# Fitting a nanobody to a helical surface of mixed chemistry

How do you grip a surface where oily side chains sit among charged and polar ones? Covering leucine or methionine is usually favorable, but covering aspartate or arginine strips away water that the binder must replace with suitable partners. A helical site on the hybrid signal transduction histidine kinase and diguanylate cyclase/phosphodiesterase from Alcanivoracaceae poses this problem.

The target sequence, possibly a single domain of that protein, is: MSRQEAVDLAVIQELKEVMGADFPRLVVSFVKDGEQRLRAIQGGLVAADVEVVRQQAHSFKGSSGNLGAVRVSALCLEMESAARDGDLAVAASLFDPLREAFESARMRLESL

The starting binder is a nanobody of 116 residues: QVQLVESGGGLVQPGGRLRLSCAASGFTSPIAIMQWYRQSPGTERELVAAIFSINGLTDYGDSVKGRFTISRDNAKTTVYLEMNSLKPEDTATYYCSAKASRRDYWGRGTQVTVSS

Here is the predicted structure of the unmutated complex.
Amino acid sequence: MSRQEAVDLAVIQELKEVMGADFPRLVVSFVKDGEQRLRAIQGGLVAADVEVVRQQAHSFKGSSGNLGAVRVSALCLEMESAARDGDLAVAASLFDPLREAFESARMRLESL
Amino acid sequence: QVQLVESGGGLVQPGGRLRLSCAASGFTSPIAIMQWYRQSPGTERELVAAIFSINGLTDYGDSVKGRFTISRDNAKTTVYLEMNSLKPEDTATYYCSAKASRRDYWGRGTQVTVSS
Repeated sequence: MSRQEAVDLAVIQELKEVMGADFPRLVVSFVKDGEQRLRAIQGGLVAADVEVVRQQAHSFKGSSGNLGAVRVSALCLEMESAARDGDLAVAASLFDPLREAFESARMRLESL
Repeated sequence: QVQLVESGGGLVQPGGRLRLSCAASGFTSPIAIMQWYRQSPGTERELVAAIFSINGLTDYGDSVKGRFTISRDNAKTTVYLEMNSLKPEDTATYYCSAKASRRDYWGRGTQVTVSS
């Protein structure tokens, strides 16, 4: 699958089958968590707090990847790496793409 | 033979705390969700808390938000419910539930009584 896909539909379809009526609850929880993490990442970037950025990106990478939000996960991996290396300029440059990827994943997950 | 065994219930005074445990065994498929539900006589079961195994995210019923915390051990075979600031309204039978292989499994429940 191309990296421009917001979600991996095969992963999501399997999750919907396993979870049934509970899938919307997982989506709500993911959206709420993602919004909190984006705020925390932005705050960490403003404060030049590389550890906050790294920690939040690491966690967001895991939760998004396991849900099939593959573009969010890929951008979180890049941001985690940049923050681990202390490169705030690179980490900051990834924030707008990350926010856009999250919004795309959210819209797709909420429509399923 | 799937089993969900709850423990930790009891009698406690208002404002007190309890910790419930639910040990899961016999599952041959990955557990997707571990949950706590509760039921008082004459009412329907209501969701208390859930933890999603795939990503560790949690969800809570409105009446317990901020007072109760769901968690699981590293082996992901036991789920806990930390209950703080207990109120008489929290008196109920608490049931552990797991969803695996598109099926819901239930424990036998543990009684929590909050009384002066």

Numbering runs sequentially along each chain and follows no antibody scheme; CDR1, CDR2 and CDR3 are the nanobody's binding loops. Every structure and binding outcome here is computed, and none is measured. Each variant is made from the best design so far, called the baseline, and compared with it.

## 1. Alanine 50 to isoleucine, leucine 57 to tyrosine

The starting design has no reliable placement on the target, so we cannot say what its residues touch. What happens if two CDR2 side chains grow, alanine 50 to isoleucine and leucine 57 to tyrosine?

Predicted affinity falls. The variant has no reliable placement either, and neither edit can be blamed separately.

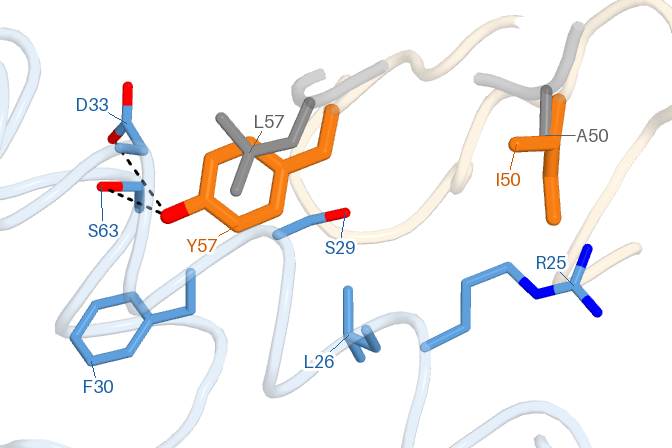
Leucine 57 to tyrosine and alanine 50 to isoleucine, with old side chains in gray, new ones in orange, and target Arg25, Leu26, Ser29, Phe30, Asp33 and Ser63 in blue. Only one of the repeated predictions is pictured each time, with dashes for its possible hydrogen bonds; the text goes by what most predictions agree on, which may be fewer bonds.

## 2. Isoleucine 54 to glycine

What if CDR2 instead loses a side chain, by changing isoleucine 54 to glycine?

By the model, this variant is less likely to bind. Glycine removes nonpolar surface and loosens the backbone, and either could matter, but there are no trustworthy contacts to consult.

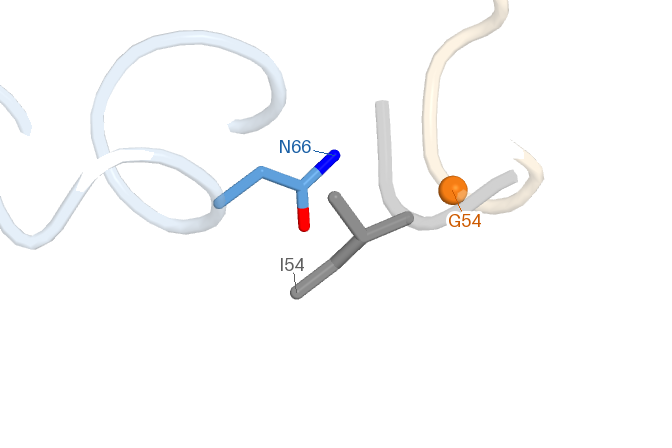
Isoleucine 54 to glycine near target Asn66, with the old binder superimposed on the new pose.

## 3. Isoleucine 33 to serine

In CDR1, how does the design respond to changing isoleucine 33 to serine, which is small and polar?

Predicted affinity drops, and the pose stays uncertain. The position may need nonpolar bulk.

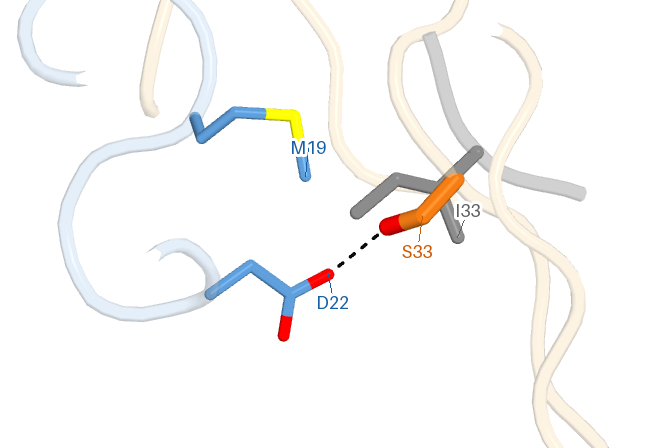
Isoleucine 33 to serine, with target Met19 and Asp22.

## 4. Phenylalanine 52 to valine, leucine 57 to arginine

Changing phenylalanine 52 to valine and leucine 57 to arginine takes a ring out of CDR2 and adds a positive charge. Which way does the prediction move?

It moves toward weaker binding. Both edits make the loop less oily, a possible cause that the unsettled pose cannot confirm.

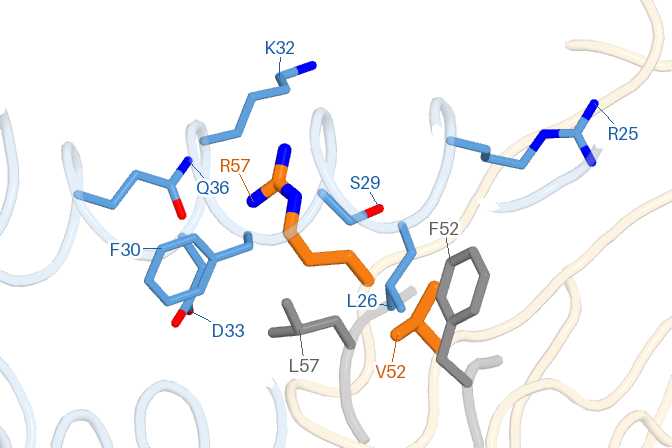
Leucine 57 to arginine and phenylalanine 52 to valine, with target residues including Arg25, Leu26, Phe30 and Asp33.

## 5. Threonine 58 to glutamine

Does it matter if one polar CDR2 residue gives way to a longer one, threonine 58 to glutamine?

Predicted affinity is about level, and the binder still has no dependable position. The edit is not kept.

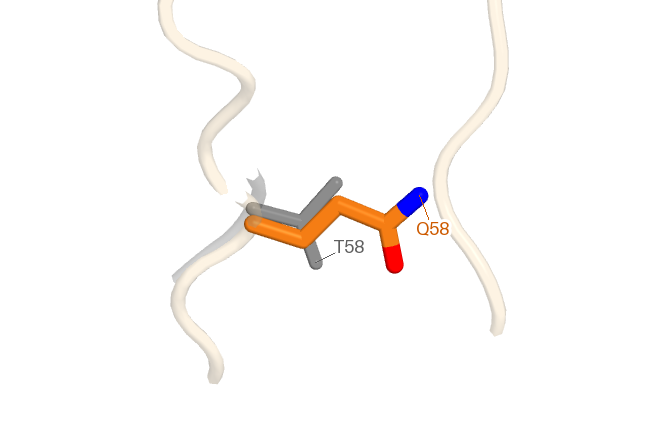
Threonine 58 to glutamine, with no target residue near enough to draw.

## 6. Phenylalanine 52 to isoleucine

Changing phenylalanine 52 to isoleucine keeps this CDR2 position hydrophobic but makes it branched. What does that do?

Binding becomes less likely, by the model. No reliable contacts explain why, though the result suggests that hydrophobicity alone cannot replace the ring's size or shape.

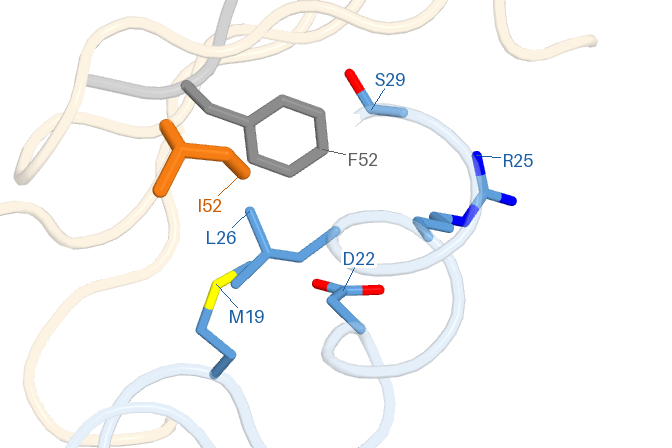
Phenylalanine 52 to isoleucine, with target Met19, Asp22, Arg25, Leu26 and Ser29.

## 7. Isoleucine 33 to valine

What about trimming a single carbon from CDR1, isoleucine 33 to valine?

Predicted affinity falls, with the pose still unresolved. Valine and serine are both shorter than isoleucine, so reach may matter here.

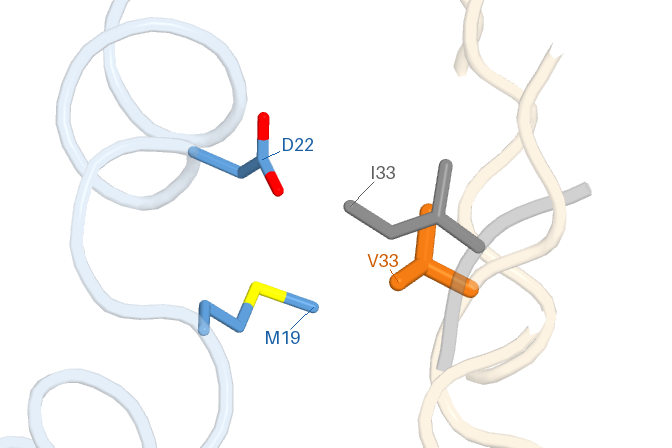
Isoleucine 33 to valine, with target Met19 and Asp22.

## 8. Aspartate 59 to serine, lysine 99 to aspartate

Aspartate 59 to serine removes a negative charge from CDR2, while lysine 99 to aspartate reverses a charge in CDR3. How does the pair fare?

The model finds it less likely to bind. Without a credible pose, the loss cannot be traced to either charge.

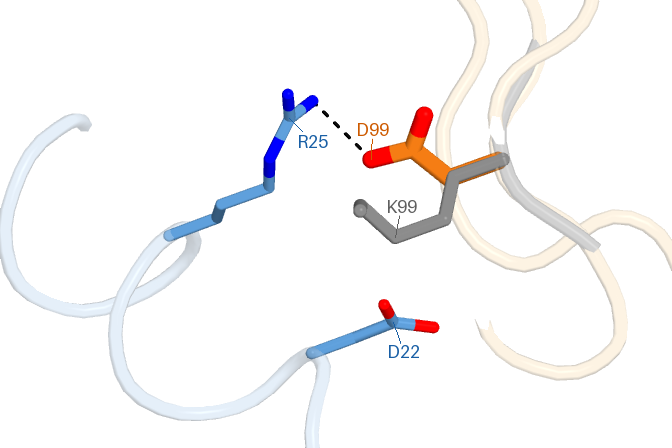
Lysine 99 to aspartate near target Asp22 and Arg25, with the old binder superimposed on the new pose.

## 9. Alanine 50 to glutamine, arginine 102 to isoleucine

Suppose CDR2 gains a polar group, alanine 50 to glutamine, as CDR3 loses a charge, arginine 102 to isoleucine. What would you expect?

Predicted affinity declines. The placement is too doubtful to supply a reason.

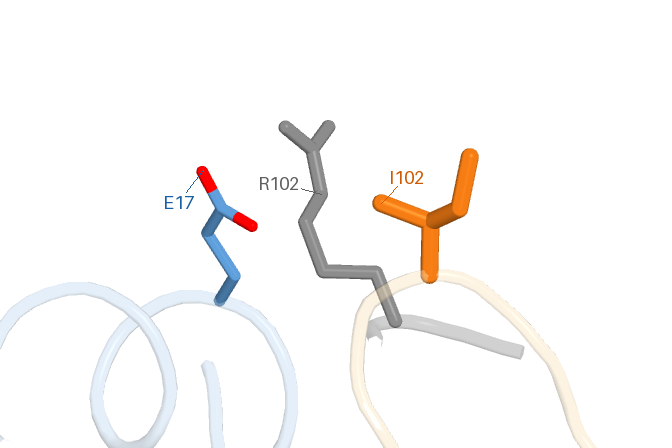
Arginine 102 to isoleucine near target Glu17, with the old binder superimposed on the new pose.

## 10. Phenylalanine 52 to methionine, isoleucine 54 to alanine

How does CDR2 take a more flexible side chain and a smaller one, phenylalanine 52 to methionine and isoleucine 54 to alanine?

This variant is less likely to bind, by the model, and its pose is uncertain. The result agrees with the earlier losses at both positions. The starting design remains the baseline.

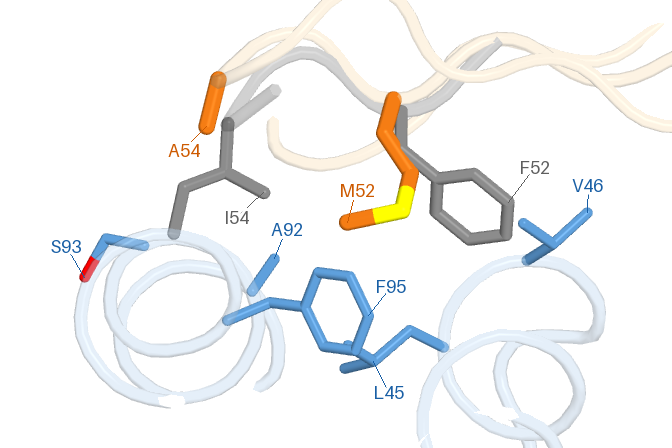
Phenylalanine 52 to methionine and isoleucine 54 to alanine near target Leu45, Val46, Ala92, Ser93 and Phe95, with the old binder superimposed on the new pose.

## 11. Isoleucine 33 to leucine, arginine 102 to serine

Isoleucine 33 to leucine moves a branch point in CDR1, and arginine 102 to serine removes a long, charged side chain from CDR3. What follows?

Predicted affinity rises, and a well-defined pose emerges. Binder Leu33 rests against target Met19 and Asp22, while binder Ser102 hydrogen-bonds to the backbone of target Glu17. Leucine's shape may suit the methionine, and serine may let CDR3 approach the helix, but the credit cannot be divided. Both edits enter the baseline.

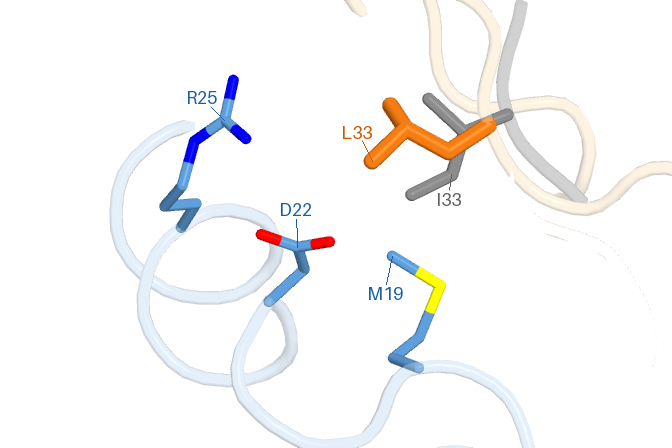
Isoleucine 33 to leucine, with target Met19, Asp22 and Arg25.

## 12. Aspartate 59 to glutamate

In CDR2, Asp59 now forms a salt bridge with target Lys32. What does an extra carbon do, in changing aspartate 59 to glutamate?

The modelled interface improves, and the edit is kept. Glu59 pairs with target Arg25 instead. Elsewhere, binder Ser102 gains a backbone-to-backbone hydrogen bond with target Val18, and binder Lys65 no longer lies close to the like charge of target Lys32. The longer acid probably reaches a partner that lets the whole binder sit more comfortably.

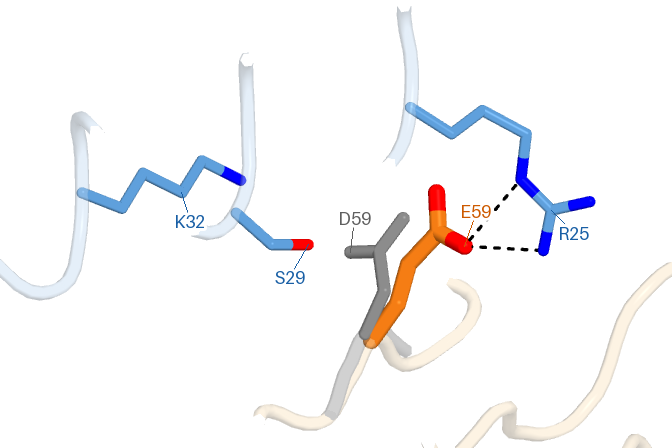
Aspartate 59 to glutamate, with target Arg25, Ser29 and Lys32.

## 13. Asparagine 55 to glycine, serine 102 to tryptophan

Asn55 in CDR2 lies against target Ser63, and Ser102 in CDR3 hydrogen-bonds to the backbone of target Glu17 and Val18. What comes of changing asparagine 55 to glycine and serine 102 to tryptophan?

The model rates the variant more likely to bind, making it the baseline. Yet Gly55 only grazes target Ser63 and Asn66, Trp102 just brushes target Glu17 and Val18, and binder Ile54 loses a backbone hydrogen bond to target Asn66. These contacts do not explain the gain.

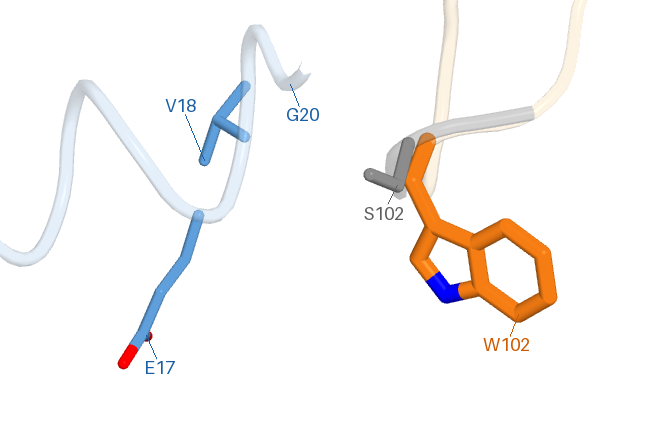
Serine 102 to tryptophan, with target Glu17, Val18 and Gly20.

## 14. Isoleucine 54 to valine, glutamate 59 to aspartate

In CDR2, Ile54 contacts target Leu15 and Asn66, and Glu59 pairs with target Arg25. What if each loses a carbon, isoleucine 54 to valine and glutamate 59 to aspartate?

Predicted affinity falls sharply, so the baseline stands. Val54 keeps the same partners, but Asp59 loses the salt bridge and scarcely reaches target Arg25 and Ser29. Variant 12 makes the shorter acid a likely contributor, although valine may share the blame.

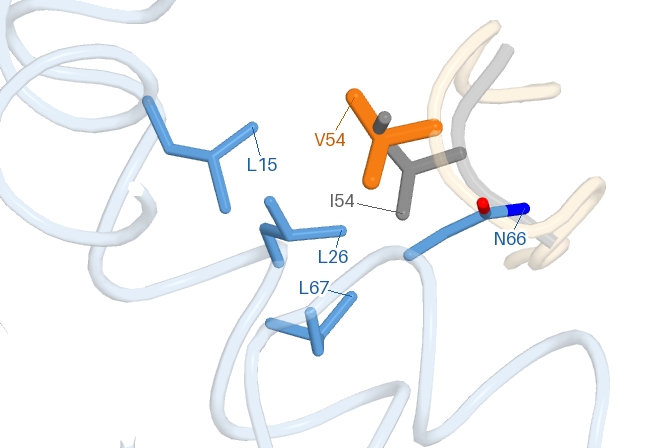
Isoleucine 54 to valine, with target Leu15, Leu26, Asn66 and Leu67.

## 15. Glycine 55 to proline

Gly55 makes only glancing contact with target Ser63 and Asn66. How does CDR2 respond to going from the most flexible residue to the most constrained, glycine 55 to proline?

The modelled interface improves, and proline joins the baseline. Pro55 settles against target Asn66, binder Ile54 gains contact with target Ser63, and binder Thr58 gains a backbone hydrogen bond to target Ser29. Gains on both sides of the edit suggest that proline holds the loop in a shape that fits the helices.

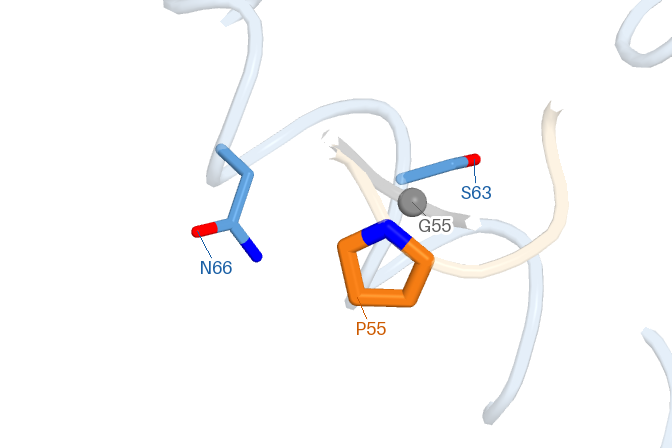
Glycine 55 to proline, with target Ser63 and Asn66.

## 16. Phenylalanine 52 to alanine

The ring of Phe52 in CDR2 sits among target Met19, Arg25, Leu26 and Ser29. What is the effect of changing phenylalanine 52 to alanine?

Binding becomes far less likely, by the model, and the edit is discarded. The binder no longer has a reliable placement. A methyl group presumably cannot fill the ring's space, which fits the losses in variants carrying valine, isoleucine or methionine here.

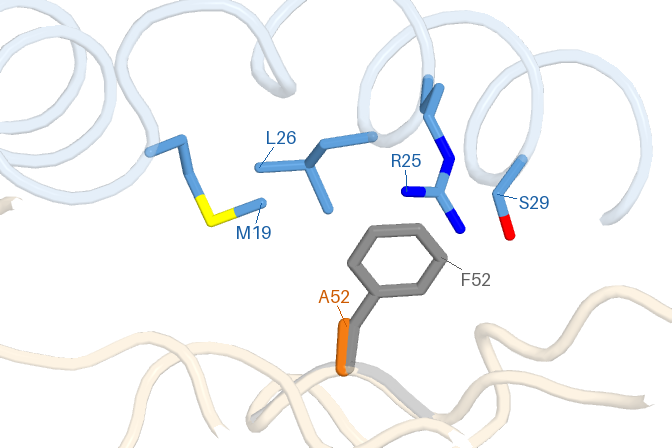
Phenylalanine 52 to alanine near target Met19, Arg25, Leu26 and Ser29, with the variant superimposed on the earlier design's pose.

## 17. Serine 101 to tyrosine

Ser101 in CDR3 lightly touches target Val18. What happens with a much larger side chain, serine 101 to tyrosine?

Predicted affinity plunges and the pose becomes uncertain, so serine stays. The ring may crowd the target or distort the loop, though no dependable contacts show which.

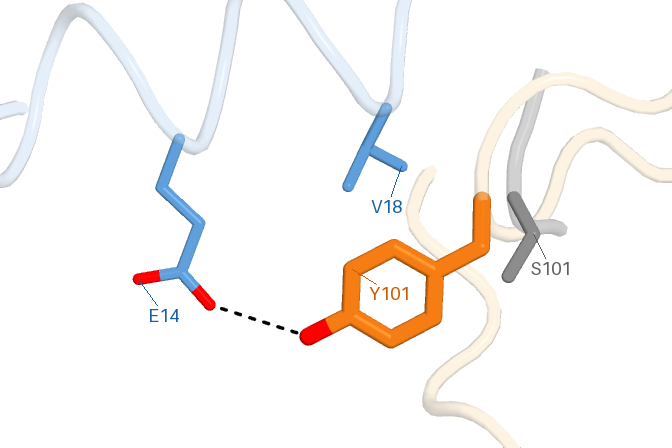
Serine 101 to tyrosine, with target Glu14 and Val18.

## 18. Leucine 33 to phenylalanine, leucine 57 to phenylalanine

Leu33 in CDR1 meets target Met19 and Asp22, and Leu57 in CDR2 meets target Ser29, Phe30 and Asp33. How do rings fare here, leucine 33 to phenylalanine and leucine 57 to phenylalanine?

The modelled interface deteriorates greatly, and neither edit is kept. Phe33 adds target Arg25 to its neighbors and Phe57 adds target Leu26, Ser63 and Leu67, but binder Pro55 loses its packing against target Asn66. One or both rings may wedge the surfaces out of their earlier fit. Touching more residues need not mean fitting better.

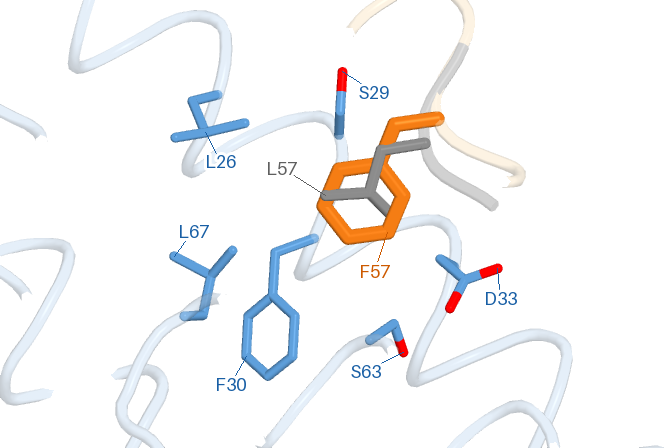
Leucine 57 to phenylalanine, with target Leu26, Ser29, Phe30, Asp33, Ser63 and Leu67.

## What this target asks of a binder

The best design is variant 15, whose predicted affinity is far above that of the start. It carries isoleucine 33 to leucine, asparagine 55 to proline, aspartate 59 to glutamate and arginine 102 to tryptophan, and its interface is modelled with confidence.

Its sequence is: QVQLVESGGGLVQPGGRLRLSCAASGFTSPIALMQWYRQSPGTERELVAAIFSIPGLTEYGDSVKGRFTISRDNAKTTVYLEMNSLKPEDTATYYCSAKASWRDYWGRGTQVTVSS

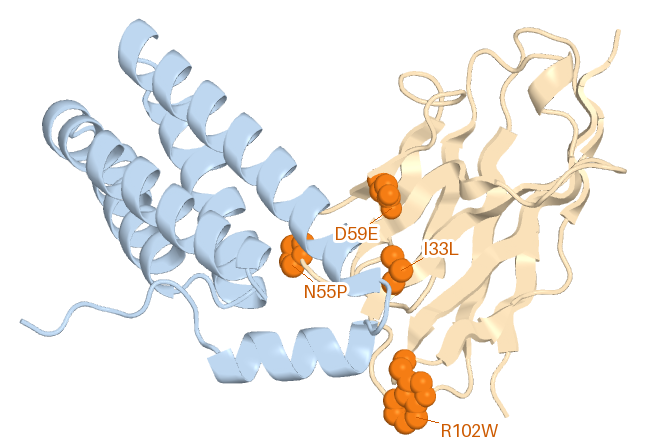
The whole final complex, with the target in pale blue, the binder in pale orange, and side chains that differ from the start as orange spheres.

The predictions favor a closely fitted hydrophobic core, supplied mostly by CDR2. Binder Phe52 lays its ring against target Met19, Arg25, Leu26 and Ser29, and binder Ile54 reaches target Leu15, Leu26, Ser63, Asn66 and Leu67. Leucines at binder positions 33 and 57 cover target Met19 and Phe30 respectively, while a rigid proline at 55 meets target Asn66.

Around that core, the model favors polar partners with enough reach. Target Arg25 takes a salt bridge from binder Glu59 and a hydrogen bond from binder Gln35. Target Asp22 pairs with binder Lys99, although the like charge of binder Asp104 remains nearby, its effect untested. Binder Thr58 and Trp102 make backbone hydrogen bonds to target Ser29 and Val18 respectively, so those bonds say little about which side chains belong there.

The predictions argue against replacing the binder's ring at 52, shrinking the side chains at 33 or 54, shortening the acid at 59, placing tyrosine at 101, or enlarging both leucines to phenylalanine together.